Biochemist: We have two sequences to work from, each numbered straight along its chain.
The target, a protein tyrosine phosphatase from Bacteriovorax stolpii: MKKVLFVCLGNICRSPAAEGAMVHLIKQKGLEAGFLIDSAGTSGFHEGDDPDHRMIAQAKLRNILLPSKSRPLLKSDFEKFDLIVCMDKSNFSNAKRIAEDEKHAAKLRMMTDYFQNEDLKKRFHEIPDPYYGSKKDFDLVLDLVLDACEGLLKKIHE
The starting binder, a nanobody: QVQLVESGGGSVQPGGSLRLSCVVSGYTLILVGKGWFRQVPGKGLEWVSGIPVEDDKTYYADSVKGRFTISQDNAKNTVYLQMNSLKPEDTAMYYCAAMFYDPAYGQGYLYWGKGTQVTVSS

A model of the two together, with the target as the first chain:
Amino acid sequence: MKKVLFVCLGNICRSPAAEGAMVHLIKQKGLEAGFLIDSAGTSGFHEGDDPDHRMIAQAKLRNILLPSKSRPLLKSDFEKFDLIVCMDKSNFSNAKRIAEDEKHAAKLRMMTDYFQNEDLKKRFHEIPDPYYGSKKDFDLVLDLVLDACEGLLKKIHE
Amino acid sequence: QVQLVESGGGSVQPGGSLRLSCVVSGYTLILVGKGWFRQVPGKGLEWVSGIPVEDDKTYYADSVKGRFTISQDNAKNTVYLQMNSLKPEDTAMYYCAAMFYDPAYGQGYLYWGKGTQVTVSS
């Protein structure tokens, strides 16, 4: 069983989208028994909240459910999960401070490292934060995380 | 540059109370949230509590819920943590944290203070 945690700042937009996209993809391939997927935030400002309604709405158009409730990234997550995948460099730096030691910090990854589409690799070095953006920004996040989840699944399924 | 200055730490007996304060200054980005983390030596940071600048909703880690109360004075860019019914396991360095947003790049950032020590012992 592979255990993957997606991390962003608030755990209401980007990391719920990544979680939902990964679960959706795993179900499409009949691989549910092999994976545990979750998400968390480097801050706790939204603990207990549903994902942002705009992210929910855009994910629904793609038949993707966002099952998460916002929660903070915990030290115990570094014991529980095999990979901790961050949306941007700030998330990565802050997650590293929560990790504390090199063994746990070695589980950290950047979401953008898993892009399959060459144009996306060239254009995006972080998954942008859509919170203060428009519908277009939420759609972009979904495009990016869907492509990256395909690449991530290929890498960890083997 | 951005500065977060904590105060109010100290030593107290189990069951006692302390109030932490943090002043946020020197920023040009949009301040969107304030909060507290803590760290026991040799362990990673633990999130404790948070409060958005534009909202009265407060957030707490399960380990402190019911004992700690976060509040803010936005006119002074100050966040407070009232810590009641303190336990030895609350002993830690307490860090103020601030969340900023940069609208030019669509990017959020989390900044940290230098910390204030809280010690709970007999």
Where does the binder sit?

Structural biologist: On a patch built largely from the target's loops. Leu9, Phe45 and Tyr132 offer greasy or aromatic surface, while Glu47, Asp49, Asp88 and Asp129 make much of the rest acidic. In the starting binder, Lys57 forms a salt bridge with target Asp49, Tyr59 covers Phe45 and hydrogen-bonds to Asp49, Met99 rests on Leu9 and Phe45, Tyr101 and Val32 lie against Tyr132, and Leu110 meets Asn94. Everything here, poses and binding changes alike, is computed from modeled structures; no experiment has tested it.

Biochemist: Take the starting binder as the parent. The first variant combines Gly35→Arg, Ile51→Thr and Leu110→Ile. Gly35 and Ile51 only graze target Phe45, while Leu110 packs against Asn94. True or false: this trio is predicted to strengthen binding.

Structural biologist: False; predicted binding gets far weaker, and the parent stays. The model no longer places the binder reliably, so there are no new contacts to read. Arginine puts a long, charged chain where glycine had none, which may be disruptive, but the three mutations can't be separated.

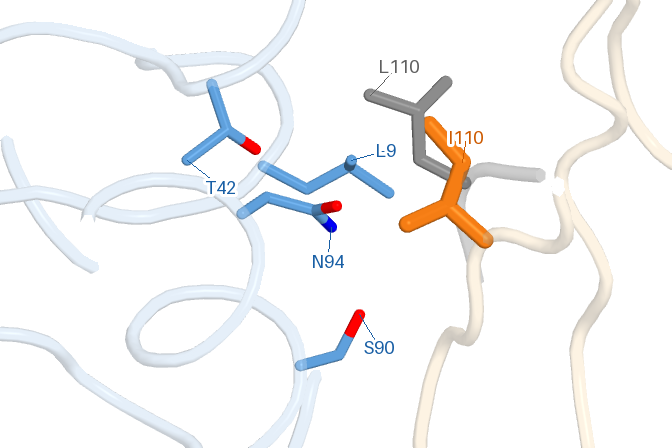
Close-up of Leu110→Ile, old side chain gray and new one orange, with target residues Leu9, Thr42, Ser90 and Asn94 in blue. In every panel, a dashed line is a polar contact in that particular model; only those that persist from model to model count as bonds in the text.

Biochemist: Next, Gly35→Tyr, Gly50→Glu and Tyr109→Asn together. Both glycines lightly touch Phe45; Tyr109 brushes Leu9 and Ser90. Is this variant predicted to hold the target more tightly?

Structural biologist: Seemingly not; its predicted grip loosens greatly, and the parent is unchanged. Again the model finds no dependable placement. One plausible factor is Glu50, which brings negative charge to a site already rich in acidic residues, though either partner could be responsible.

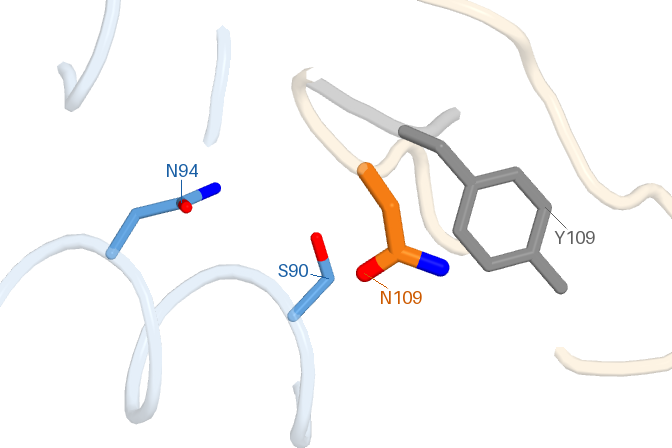
Close-up of Tyr109→Asn, with the variant laid onto the earlier design's pose, near target Ser90 and Asn94.

Biochemist: Now Gly50→Arg, Tyr59→Phe and Tyr101→His. Gly50 grazes Phe45. Tyr59 packs on Phe45, His46 and Glu47, and hydrogen-bonds to Asp49 and to the backbone of Phe45. Tyr101 stacks on Tyr132. I'd be thankful to know whether this variant gains or loses predicted affinity relative to the parent.

Structural biologist: It loses predicted affinity, by a wide margin, so the parent carries on. No trustworthy pose emerges. Phenylalanine lacks tyrosine's hydroxyl and can't make those side-chain hydrogen bonds, which probably contributes, but three positions changed at once.

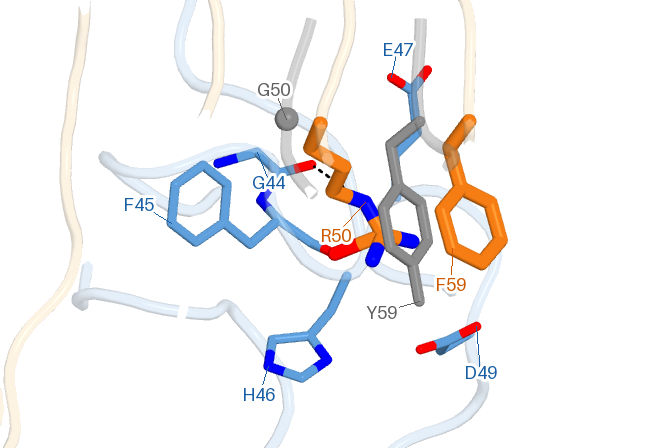
Close-up of Tyr59→Phe and Gly50→Arg, with target residues Gly44, Phe45, His46, Glu47 and Asp49.

Biochemist: The next set is Ile51→Ala, Gly108→Lys and Tyr109→Leu. Ile51 skims Phe45, Gly108 lies near Leu9, Ser90 and Asp129, and Tyr109 is close to Leu9 and Ser90. True or false: the set is predicted to improve binding.

Structural biologist: False; binding is predicted to be much weaker, and the parent remains. The binder's position on the target becomes uncertain. Lysine's positive charge might have been expected to suit nearby Asp129, so charge alone doesn't explain this result, and the contacts can't say which mutation matters.

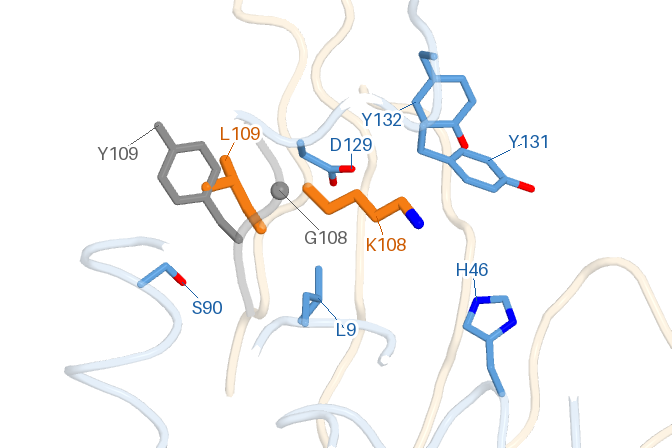
Close-up of Gly108→Lys and Tyr109→Leu, with target residues Leu9, His46, Ser90, Asp129, Tyr131 and Tyr132.

Biochemist: Then Lys57→Arg with Gly106→Met. Lys57 holds the salt bridge to Asp49, and Gly106 just touches Asp129. Does this variant keep a tighter predicted hold on the target?

Structural biologist: Seemingly yes, and by a large margin, so it becomes the new parent. Arg57 keeps the salt bridge. Met106 pairs backbone to backbone with Asp129 and lays its side chain against Asp137. That added contact likely helps, but this variant alone can't divide the credit between the two mutations.

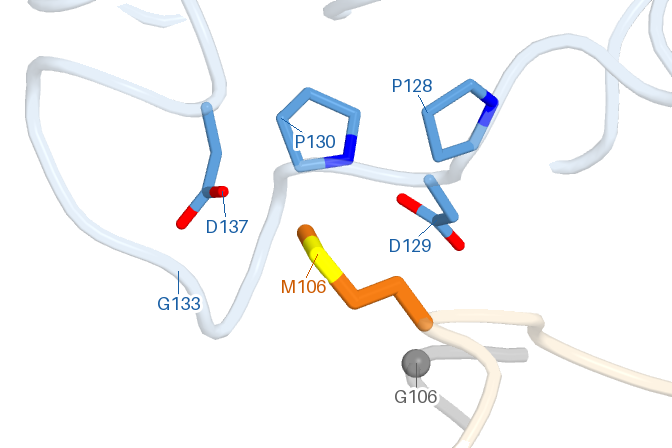
Close-up of Gly106→Met, with target residues Pro128, Asp129, Pro130, Gly133 and Asp137.

Biochemist: On that parent, consider Gly50→Tyr, Tyr101→Phe and Leu110→Tyr. Gly50 still grazes Phe45, Tyr101 now packs on Asp129 as well as Tyr132, and Leu110 touches Leu9 and Asn94. Does the variant gain or lose predicted affinity?

Structural biologist: It loses a great deal of predicted affinity, and the parent holds its place. The model can't settle on a pose. Phe101 keeps an aromatic ring but drops the polar hydroxyl, while the other two mutations add bulk; any of these might be to blame.

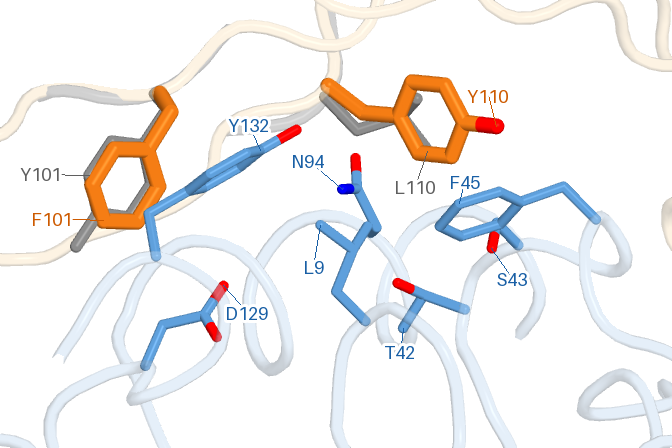
Close-up of Leu110→Tyr and Tyr101→Phe, with target residues Leu9, Thr42, Ser43, Phe45, Asn94, Asp129 and Tyr132.

Biochemist: Here is a single mutation, Met106→His. Met106 has its backbone pairing with Asp129 and its side chain on Asp137. True or false: histidine is predicted to strengthen binding.

Structural biologist: False; predicted binding gets weaker, and methionine stays in the parent. His106 keeps the backbone pairing but loses the packing on Asp137. Since nothing else changed, the model does favor methionine over histidine here, probably because of that lost side-chain contact.

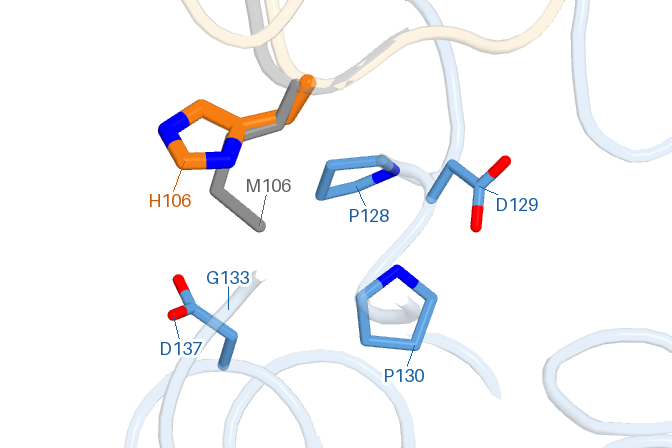
Close-up of Met106→His, with target residues Pro128, Asp129, Pro130, Gly133 and Asp137.

Biochemist: Another single mutation: Tyr101→Asn, at the residue resting on Asp129 and Tyr132. Is the variant predicted to grip more tightly?

Structural biologist: Seemingly not; its predicted grip is far looser, and the parent is kept. Asn101 still meets Tyr132 but leaves Asp129, and Val32 comes away from Tyr132. New contacts from Tyr59 to Glu47 and from Pro103 to Tyr132 don't make up for it. Asparagine is smaller and has no aromatic ring, which likely explains the poorer cover.

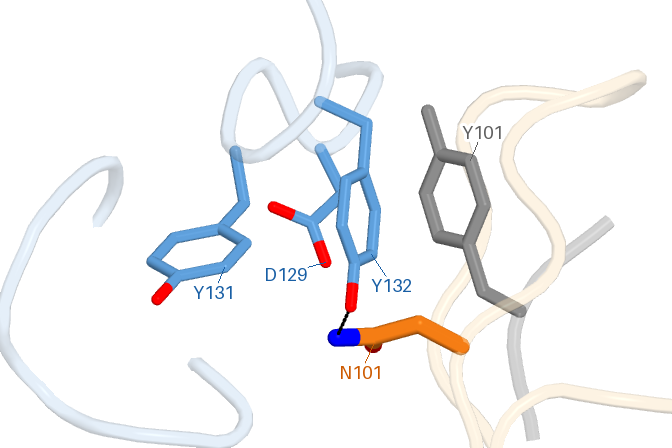
Close-up of Tyr101→Asn, with target residues Asp129, Tyr131 and Tyr132.

Biochemist: Met99→Ile, also alone. Met99 packs on Leu9 and Phe45. Relative to the parent, is predicted affinity gained or lost?

Structural biologist: It is gained, plainly, and Ile99 enters the parent. The contacts are the same two, Leu9 and Phe45, so they don't explain the gain. They do show that isoleucine, also hydrophobic, suits this greasy spot.

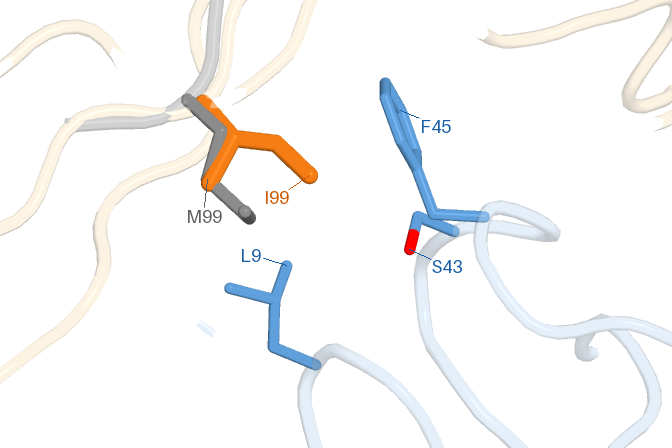
Close-up of Met99→Ile, with target residues Leu9, Ser43 and Phe45.

Biochemist: Next come Ile51→Thr, Tyr59→Phe and Gly108→Phe. Ile51 skims Phe45. Tyr59 packs on Phe45 and His46 and hydrogen-bonds to Asp49. Gly108 has slight contact with Leu9, Asp88, Ser90 and Asp129. True or false: predicted binding improves.

Structural biologist: False; it is predicted to be much weaker, and the parent is retained. Phe108 gains wide packing on Leu9, Asp129, Tyr131 and Tyr132, yet Tyr101 loses both its packing on Asp129 and its hydrogen bond to that residue's backbone. Phe59 keeps only Phe45, and Thr51 changes little. The new ring at 108 may come at Tyr101's expense.

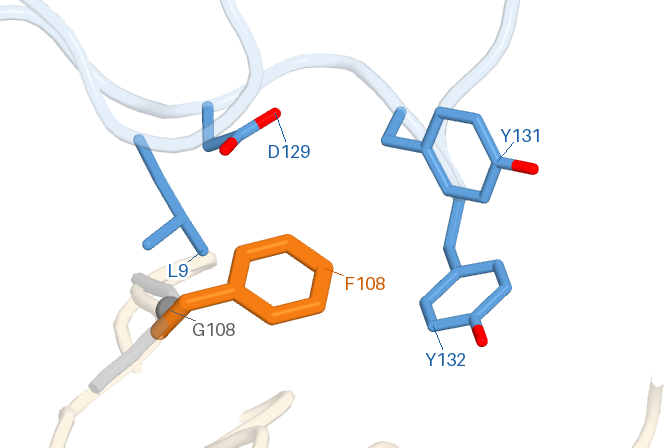
Close-up of Gly108→Phe, with target residues Leu9, Asp129, Tyr131 and Tyr132.

Biochemist: Now Gly50→Lys with Tyr59→Phe. Gly50 grazes Phe45, and Tyr59 has the contacts just described. Does this pair give a tighter predicted hold?

Structural biologist: Seemingly not; the predicted hold is far weaker, and the parent stands. Lys50 packs on Gly44 and Phe45 and hydrogen-bonds to their backbones, but Phe59 has no steady contact left. Phe37 gains Ser43 while Trp47 leaves Gly44. Losing tyrosine's hydroxyl, and with it the bond to Asp49, probably hurts, though Lys50 may share the blame.

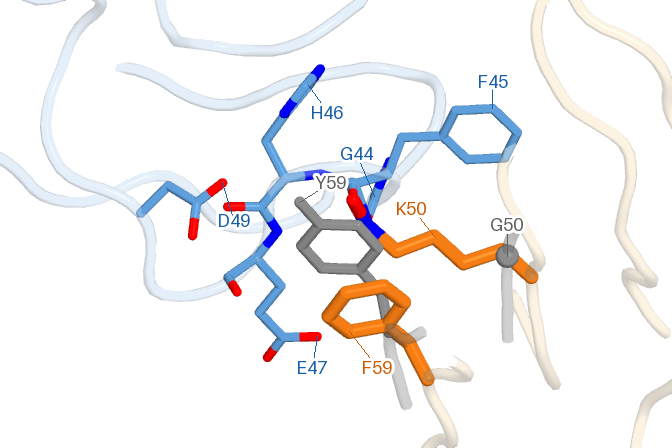
Close-up of Gly50→Lys and Tyr59→Phe, with target residues Gly44, Phe45, His46, Glu47 and Asp49.

Biochemist: Val32→Arg and Gly108→Asn follow. Val32 packs on Tyr132, and Gly108 lightly meets Leu9, Asp88, Ser90 and Asp129. Which way does predicted affinity go?

Structural biologist: Down, and far down, so the parent doesn't change. Locally the variant looks good: Arg32 still packs on Tyr132, and Asn108 packs on Leu9 and Asp129 and hydrogen-bonds to Asp129. Tyr59 also reaches Glu47. Elsewhere, Gln39 loses its hydrogen bond to Glu100, and Leu110 loses Thr42. Those losses may matter, but the contacts don't fully account for so large a drop.

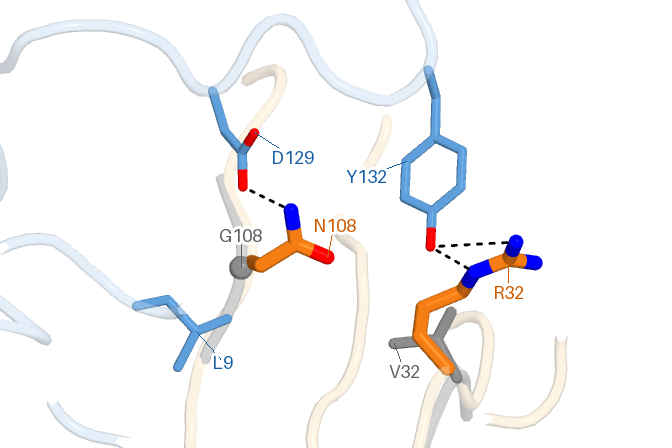
Close-up of Gly108→Asn and Val32→Arg, with target residues Leu9, Asp129 and Tyr132.

Biochemist: Then Lys34→Arg, Pro52→Leu and Ile99→Val. Lys34 and Pro52 barely reach Phe45; Ile99 packs on Leu9 and Phe45. True or false: this trio is predicted to strengthen binding.

Structural biologist: True; predicted binding improves plainly, and all three join the parent. Leu52 now packs on Phe45, Val99 keeps both of its contacts, and Arg34 still only skims Phe45. Tyr59 adds packing on Glu47 and Asp49. More hydrophobic cover over Phe45 is a likely reason, but the three mutations aren't separated.

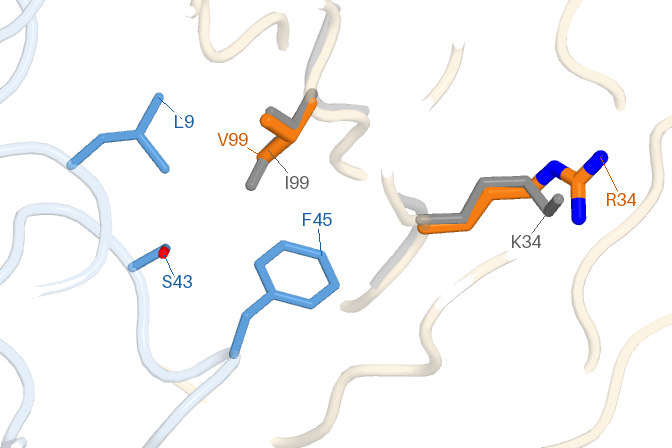
Close-up of Ile99→Val and Lys34→Arg, with target residues Leu9, Ser43 and Phe45.

Biochemist: Gly50→Phe with Leu110→Asp is next. Gly50 brushes Phe45, and Leu110 packs on Thr42 and Asn94. Is a firmer grip predicted?

Structural biologist: Seemingly not; the predicted grip is much weaker, and the parent remains. The model can't place this binder with confidence. Aspartate swaps a greasy side chain for a charged one, which may hurt, but isoleucine and tyrosine also sat at 110 in failing combinations, so charge can't be the whole story.

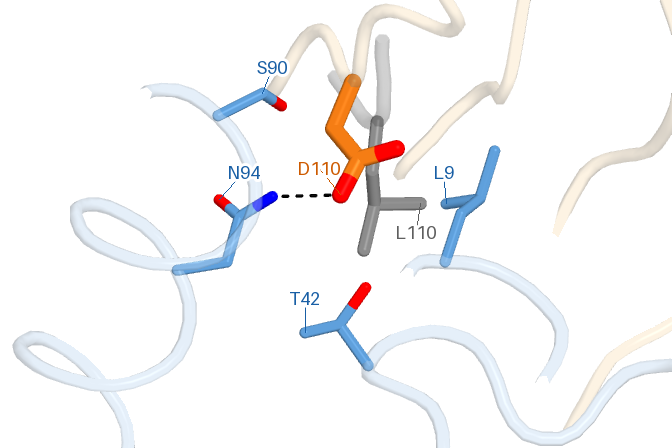
Close-up of Leu110→Asp, with target residues Leu9, Thr42, Ser90 and Asn94.

Biochemist: And Arg34→Lys with Met106→Gly? Arg34 just touches Phe45; Met106 pairs with Asp129's backbone and packs on Asp137. Is predicted affinity gained or lost?

Structural biologist: It is lost, to a plain degree, and the parent stays as it was. Gly106 keeps the backbone pairing but has no side chain to cover Asp137, the likeliest reason. Lys34 touches Phe45 as lightly as before. Gln107 trades its packing on Asp88 for a hydrogen bond to Arg14, and the backbones of Gly108 and Leu110 gain hydrogen bonds to Asp129 and Asn94, without rescuing the prediction.

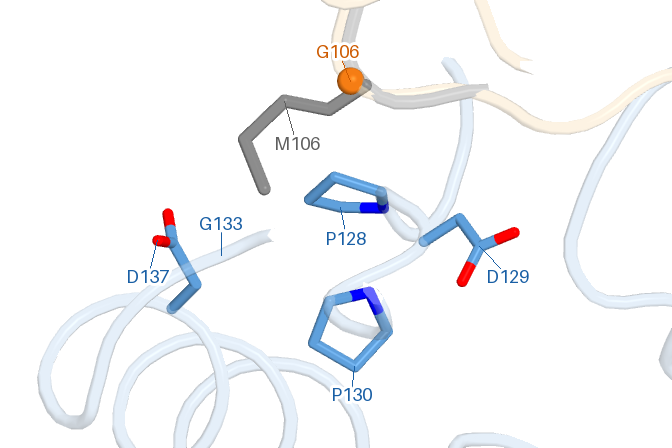
Close-up of Met106→Gly, with target residues Pro128, Asp129, Pro130, Gly133 and Asp137.

Biochemist: So which design comes out best overall?

Structural biologist: The parent that went into that comparison. It carries Lys34→Arg, Pro52→Leu, Lys57→Arg, Met99→Val and Gly106→Met, and is predicted to bind far better than the starting binder.
The best design: QVQLVESGGGSVQPGGSLRLSCVVSGYTLILVGRGWFRQVPGKGLEWVSGILVEDDRTYYADSVKGRFTISQDNAKNTVYLQMNSLKPEDTAMYYCAAVFYDPAYMQGYLYWGKGTQVTVSS

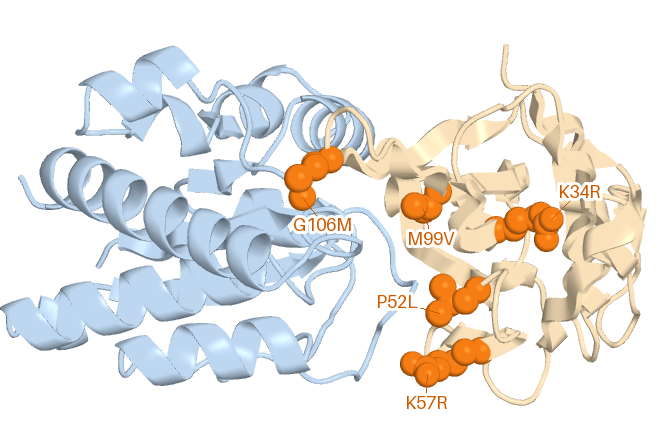
The whole final complex, target pale blue and binder pale orange, with side chains that differ from the start as orange spheres.

Biochemist: What does this target want from a binder?

Structural biologist: The predictions favor these choices. At 99, use a compact hydrophobic side chain over Leu9 and Phe45: isoleucine beats methionine on its own, and valine does well in company. At 106, keep methionine, whose side chain covers Asp137; histidine is worse alone, and glycine is worse alongside another mutation. At 101, keep tyrosine against Asp129 and Tyr132. Asparagine fails alone, while histidine and phenylalanine fail only in combinations.

At 59, tyrosine looks valuable for both its ring and its bond to Asp49; phenylalanine appears in three much weaker variants, always with partners. A positive charge at 57 suits Asp49, and leucine at 52 adds cover on Phe45, though neither was tested alone.

Be wary of replacing Gly50, Gly108 or Leu110. Every variant that does so is predicted to be far worse, whether the newcomer is charged, polar or aromatic, but each also carries other mutations. And don't judge by new local contacts alone: Lys50, Phe108 and Asn108 all gain some, in variants predicted to bind much more weakly.